The starting design was a nanobody (VHH) modelled against a response regulatory domain-containing protein from an Omnitrophica bacterium. All structures and binding outcomes here are computer predictions rather than measurements. Numbering runs sequentially along each chain, not by an antibody scheme.

Target, possibly a single domain of the protein: MAIQYPKKILIVDDEEDVLIPLGNILRRANYIVSTTTSGEEAIKLAKANHPDLVILDIVLPGLDGGSVADMLSNDPATAHTPILFLTGILSKEEELQSKKEGGKKSGKHFMMAKPVSAEDLQEMLRKIIP

Starting nanobody: QVQLVESGGGLVQPGGSLRLSCVASGFIPNVLSANWFRQAPGKEREFVAGVKVLEGTTYYADSVKGRFTVSRDDAKNTVYLQMNSLKPEDTGVYYCKRLLLEDVKQLWGQGTQVTVSS

Modelled complex:
């Protein structure tokens, strides 16, 4: 019988009002959660903590989510860590279609629209880190 | 391929003002943010100012707050940076950047030189 350890999630968003409820959802689902409001700190935390997934707001002040993703992908220490982007740009119709398909993949990254429901988030995480 | 072109740079005395423009050569779908960065000789590129397109929220580096203002004219596909009370420390090449939803792509301009000197 293999011992199953909780998956580690890093959540990066400049708004605490997004970080707190999202963190609570994932902790209640038995994930180990770290949060930060800074893209620069996110890179340090990813290298130090080796999360199983980074949930990353695309639009961050300063070092934005695109830059964070590029830096993580180009560093061998974090290059294998999957990234789930959060965005506010999807329309209601596009969001509904994404929910039917269990999320959306854009290029080589996964994406979800904010606000994020607990059900949709857990479905997406099962797809990314089964 | 859409291009970003900055203009409006130049030589200005301390305390002066400049207005930079960043024009997109065509339609860019799903722009998430528009930002200005700058790079002084021998230094790393640093964030200056930006706007979140959907929310309209503007944000600024501490070193420029109260002196710089970012704005947009969507009809002209243009983002502006109004720079007031310029200091020698503001000298550098100013780049505009658009963050796109598609592949989380970053579209950069070529840069425009700003020199603040007496």
């Amino acid at each position: 019988m293999a011992i199953q350890y909780p998956k580690k999630i890093l959540i990066v968003d400049d708004e605490e009002d997004v970080l707190i409820p999202l963190g609570n959802i994932l902790r209640r689902a038995n994930y180990i959660v770290s949060t930060t409001t800074s893209g620069e700190e996110a890179i340090k935390l990813a290298k130090a903590n080796h999360p199983d997934l980074v949930i990353l707001d695309i639009v961050l002040p300063g070092l934005d989510g695109g830059s964070v993703a590029d830096m993580l992908s180009n560093d061998p220490a974090t290059a294998h860590t999957p990234i789930l982007f959060l965005t506010g740009i999807l329309s209601k119709e596009e969001e509904l279609q994404s929910k039917k398909e269990g999320g959306k993949k854009s290029g080589k990254h996964f994406m979800m629209a904010k606000p994020v429901s607990a059900e949709d988030l857990q479905e997406m995480l099962r797809k990314i880190i089964p | 391929q859409v291009q970003l072109v900055e203009s409006g740079g130049g030589l200005v005395q301390p305390g002066g003002s400049l207005r930079l423009s960043c024009v997109a050569s065509g339609f860019i779908p799903n722009v998430l943010s528009a930002n200005w960065f700058r790079q002084a000789p021998g230094k790393e590129r640093e964030f200056v100012a930006g706007v979140k397109v959907l929310e309209g929220t503007t944000y600024y580096a501490d070193s420029v707050k109260g002196r710089f203002t970012v704005s947009r004219d969507d009809a002209k596909n243009t983002v502006y940076l109004q720079m007031n009370s310029l200091k020698p420390e503001d000298t550098g090449v100013y780049y505009c950047k658009r963050l796109l939803l598609e592949d989380v792509k970053q579209l950069w301009g070529q840069g425009t030189q700003v020199t603040v000197s007496s």

The nanobody's L32 (CDR1), L54 (CDR2), and L99, L101 and V104 (CDR3) together covered a hydrophobic target surface comprising I58, V59, F85, I89 and M111. Its K52 and K97 formed salt bridges with target D14 and D64, respectively, while Q106 hydrogen-bonded to target S67 and D70. Each variant was built on, and compared with, the working design, the best obtained up to that point.

## Variant 1

L99→Y was predicted to reduce affinity. The CDR3 leucine had rested against target I58, V59 and D64, whereas the variant could not be placed reliably. The larger tyrosine may have been hard to accommodate there.

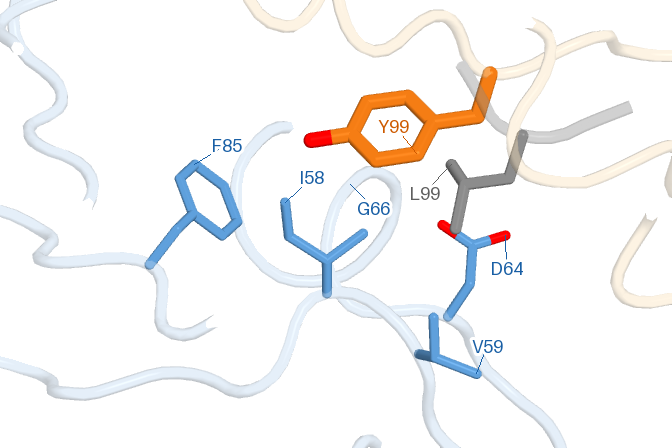
L99→Y beside target I58, V59, D64 and F85, with the old side chain gray, the new one orange and target residues blue. These views use one predicted model apiece and draw its polar contacts as dashes; the text goes by what most predictions agree on, which may be fewer bonds.

## Variant 2

L54→I + Y59→K + Q106→L came out behind in the prediction. The original residues had contacted target I89, P61 and the S67/D70 pair, respectively. No dependable binding geometry emerged, and the loss could not be assigned to any one substitution.

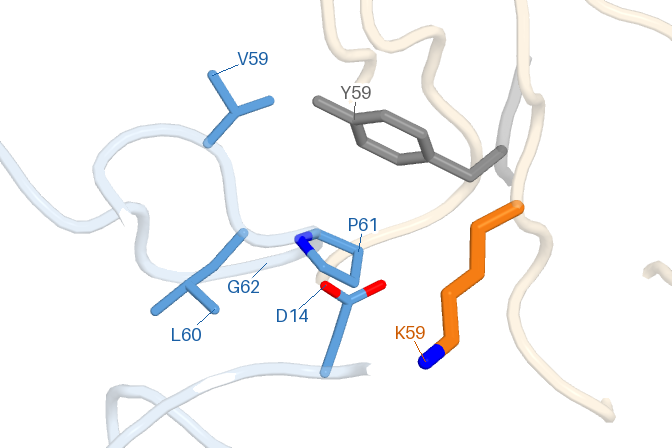
Y59→K near target D14, V59, P61 and G62.

## Variant 3

With V31→I + L99→I + D103→E, predicted affinity fell. V31 in CDR1 had made no persistent contact, but L99 had adjoined target I58, V59 and D64, and D103 had hydrogen-bonded to the target G107 backbone. The variant's placement was uncertain; altered branching at 99 or extra length at 103 may have spoiled the fit.

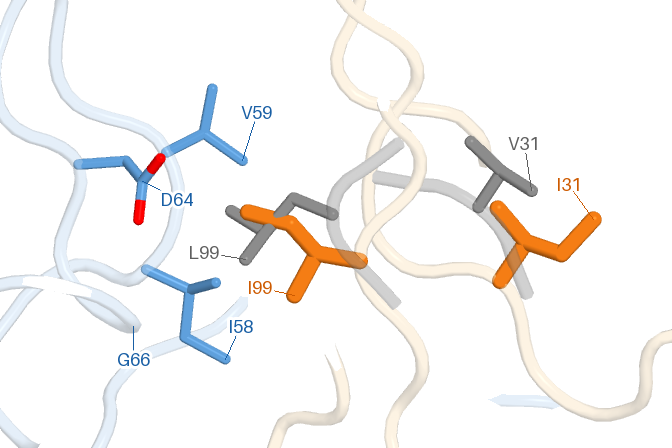
L99→I and V31→I with target I58, V59, D64 and G66.

## Variant 4

K52→W + Y59→H + L101→K was expected to enhance affinity and became the working design. In CDR2, position 52 gave up its salt bridge to target D14 and laid an indole against target I58, V59 and D64, while H59 kept the contact with target P61. K101 traded nonpolar contacts with target I89 and M111 for a hydrogen bond to the I89 backbone.

The nanobody shifted, bringing framework F37 onto target L63, while its L32 and L99 left target I58. Tryptophan plausibly suited this hydrophobic patch, although its contribution was not isolated.

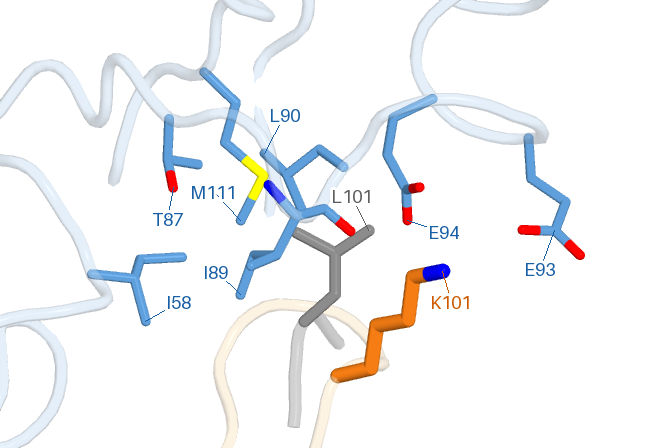
L101→K among target I89, L90, E93, E94 and M111.

## Variant 5

W52→K + G56→N + H59→Y was predicted to destabilize the complex severely. It restored two starting residues and replaced a CDR2 glycine that had no steady contact. The binding arrangement was unresolved, but losing the indole over target I58 and V59 was a plausible cause.

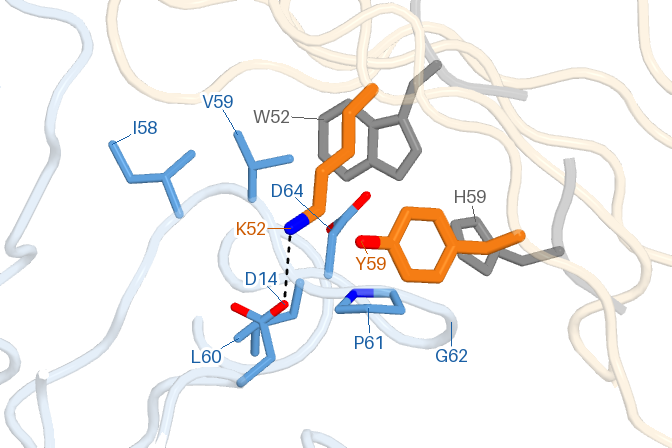
W52→K and H59→Y near target I58, V59, P61 and D64.

## Variant 6

Q106→D was predicted to be harmful. The CDR3 glutamine had hydrogen-bonded to target G66 and S67, whereas aspartate put a negative charge near target D64 and D70. Repulsion probably outweighed the hydrogen bonds that nanobody D103 gained with target S106 and G107.

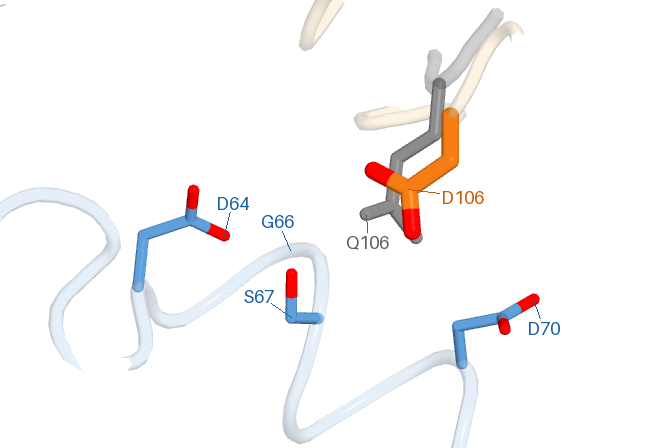
Q106→D facing target D64, G66, S67 and D70.

## Variant 7

Predicted affinity dropped sharply with L32→D + L99→Q + D103→F. The leucines had touched target I89 and D64, respectively, and D103 had hydrogen-bonded to target S106. The model found no trustworthy placement. A charge beside I89 could have been costly, as could either of the other polarity changes.

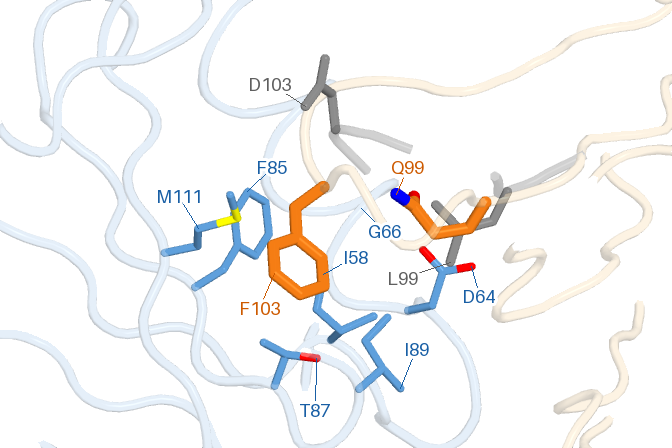
D103→F and L99→Q with target I58, D64, F85, I89 and M111.

## Variant 8

L32→F + N35→D + K97→R came out ahead in the prediction and was carried forward. L32 had reached only target I89, but phenylalanine spanned I58, I89, L90 and M111. R97 preserved the salt bridge to target D64 and the hydrogen bond to S67. N35 had grazed target D64, and D35 made no lasting contact.

The nanobody moved again: W52 and L54 gained target I89, L54 also reached L90, and nanobody F37, F47 and H59 left target P61–L63. Fuller coverage of the hydrophobic surface was a likely explanation, though the three substitutions were not separated.

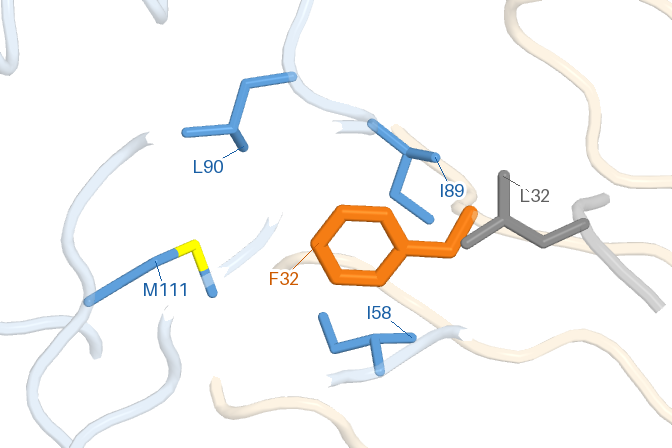
L32→F against target I58, I89, L90 and M111.

## Variant 9

Q106→L was predicted to stabilize the complex and entered the working design. Glutamine, which by then hydrogen-bonded to target D70, gave way to a leucine lying against target G66 and D70. Glycine leaves the helix surface open, so close nonpolar contact may have been worth more than the hydrogen bond. The same substitution had been part of variant 2, where its companions or the different background may have masked the benefit.

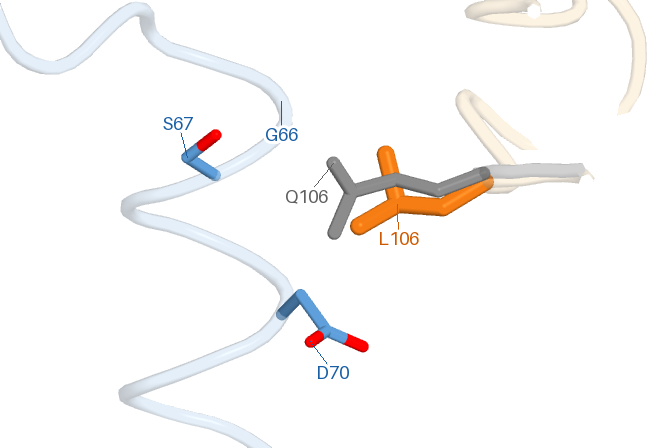
Q106→L alongside target G66, S67 and D70.

## Variant 10

L54→I + R97→L + L106→I was expected to reduce affinity greatly. The replaced leucines had covered target I89–S91 and G66/D70, and R97 had bonded to target D64 and S67. No reliable complex was obtained. Leucine at 97 could make neither polar interaction, which may account for part of the loss.

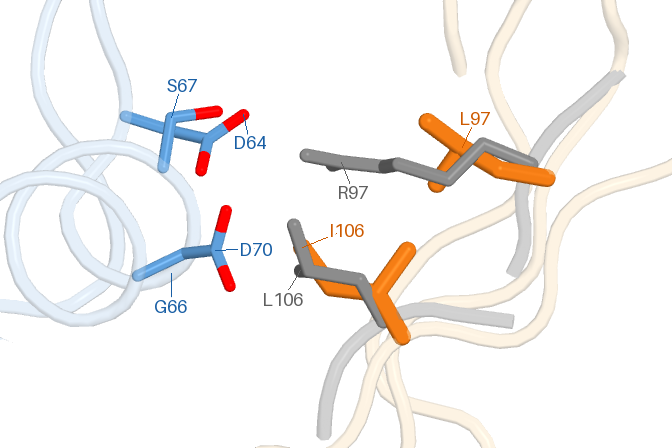
L106→I and R97→L laid onto the earlier design's pose, with target D64, G66, S67 and D70.

## Variant 11

L54→I + K101→M + L106→I came out far behind in the prediction. I54 retained the contacts with target I89, L90 and S91. K101, which in the working design formed a salt bridge with target E94, became a methionine that only brushed its surroundings. I106 kept target D70 but lost G66. These contacts pointed toward positions 101 and 106, without distinguishing between them.

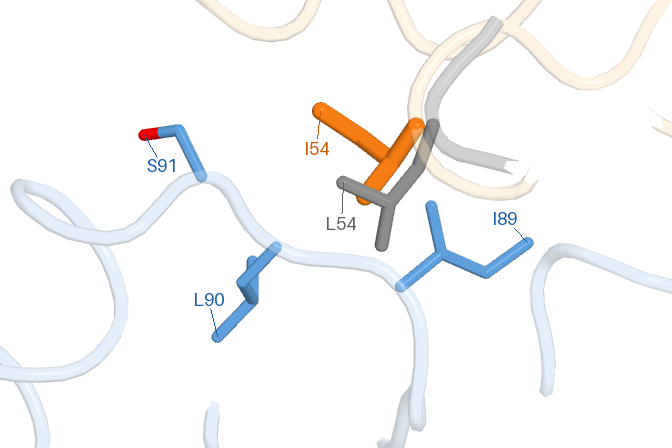
L54→I beside target I89, L90 and S91.

## Variant 12

W52→K + R97→K + L106→Q was predicted to be very harmful. These reversions removed the indole from target I58, V59, D64 and I89, the arginine from D64 and S67, and the leucine from G66 and D70. The variant's position remained uncertain. Leucine had already outperformed glutamine at 106 in the prediction, and the other reversions may have added to the cost.

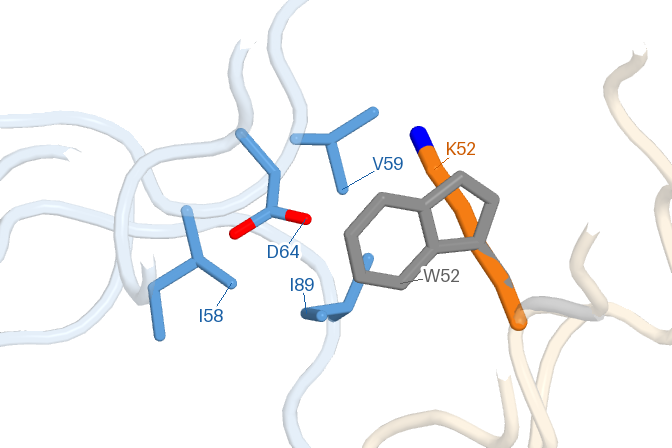
W52→K laid onto the earlier design's pose, with target I58, V59, D64 and I89.

## Variant 13

For F32→W + R97→N + L106→F, predicted affinity fell steeply. No well-defined arrangement was found. Larger rings may have crowded the sites where F32 met target I58, I89, L90 and M111 and where L106 met the target helix. Asparagine also lacked the charge to pair with target D64.

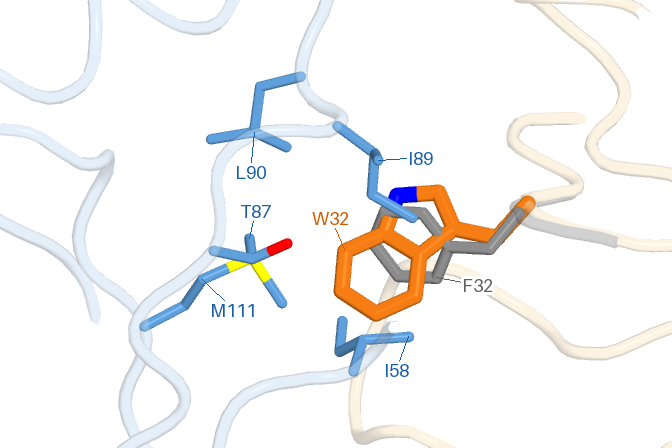
F32→W laid onto the earlier design's pose, with target I58, I89, L90 and M111.

## Variant 14

L54→A + K101→R + L106→T was predicted to destabilize the complex strongly. R101 kept the salt bridge to target E94, but A54 lost hold of target I89–S91, and T106 scarcely reached target G66 and D70. Elsewhere, nanobody F47 regained target G62, F32 lost target M111, and D35 approached the like-charged target D64. The smaller side chains probably left too little nonpolar contact.

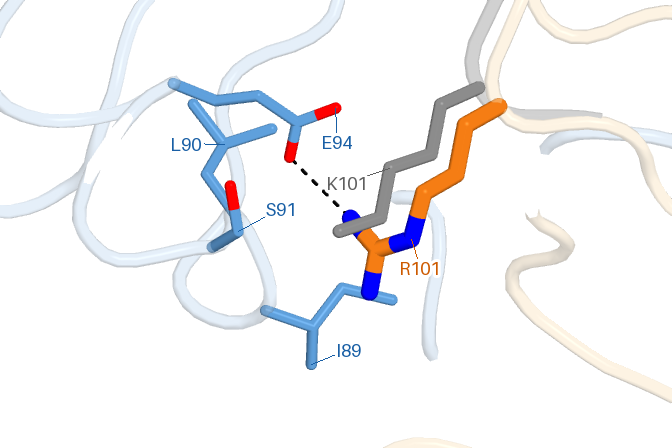
L101's successor lysine changed to arginine (K101→R), near target I89, L90, S91 and E94.

## Variant 15

L54→I + D103→S + L106→I was expected to reduce affinity. S103 preserved a backbone hydrogen bond to target S106 but lost the aspartate's other contacts with S106 and G107. I54 slipped off target I89, and I106 again missed target G66. Any of these losses could have contributed.

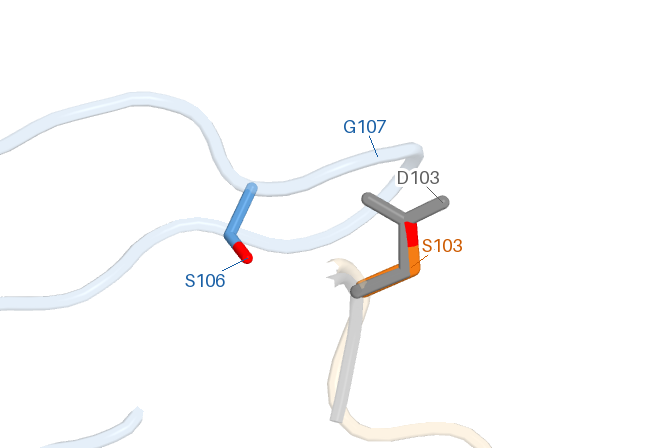
D103→S beside target S106 and G107.

## Variant 16

L99→D alone caused a large fall in predicted affinity. Leucine had sat against target G66, and the variant could not be positioned with confidence. A carboxylate near hydrophobic target I58 and acidic D64 would probably pay both desolvation and repulsion penalties.

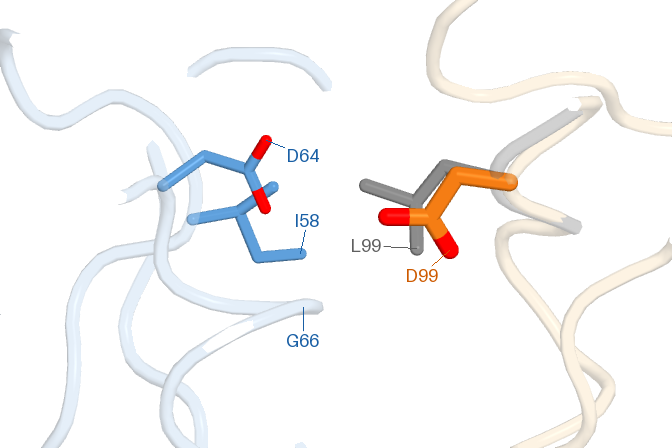
L99→D laid onto the earlier design's pose, with target I58, D64 and G66.

## The resulting design

Variant 9 was the best overall, with a confidently modelled interface and predicted binding far better than the start. It carried L32→F + N35→D + K52→W + Y59→H + K97→R + L101→K + Q106→L.

Final nanobody: QVQLVESGGGLVQPGGSLRLSCVASGFIPNVFSADWFRQAPGKEREFVAGVWVLEGTTHYADSVKGRFTVSRDDAKNTVYLQMNSLKPEDTGVYYCRRLLKEDVKLLWGQGTQVTVSS

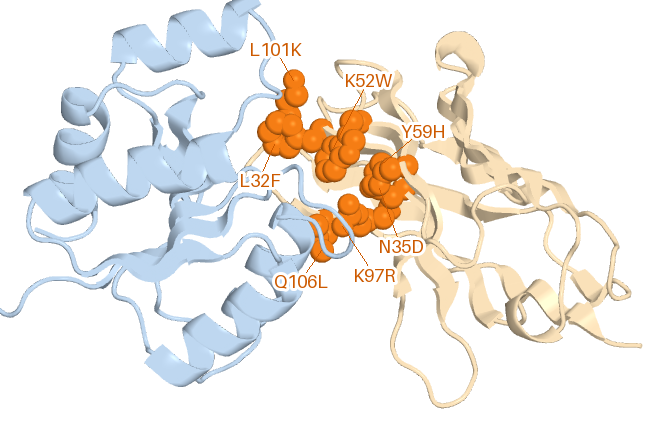
The whole final complex, with the target pale blue, the nanobody pale orange and side chains differing from the start as orange spheres.

## What the predictions favored

The predictions favored covering the target's hydrophobic I58, V59, I89, L90 and M111 with nanobody F32, W52 and L54, with V104 against target F85. Around this core they favored positive residues at 97 and 101, opposite target D64 and E94, and D103 hydrogen-bonding to target S106 and G107. These preferences came from combined substitutions or, for V104, from contacts alone.

The clearest evidence concerned nanobody positions 99 and 106, where single substitutions favored leucine beside target G66. The predictions argued against aspartate at either position, near the target's acidic D64 and D70, and against tyrosine at 99. Less directly, they disfavored removing the positive charge at 97 or 101, returning 52 to lysine, and using smaller or β-branched residues at 54 and 106.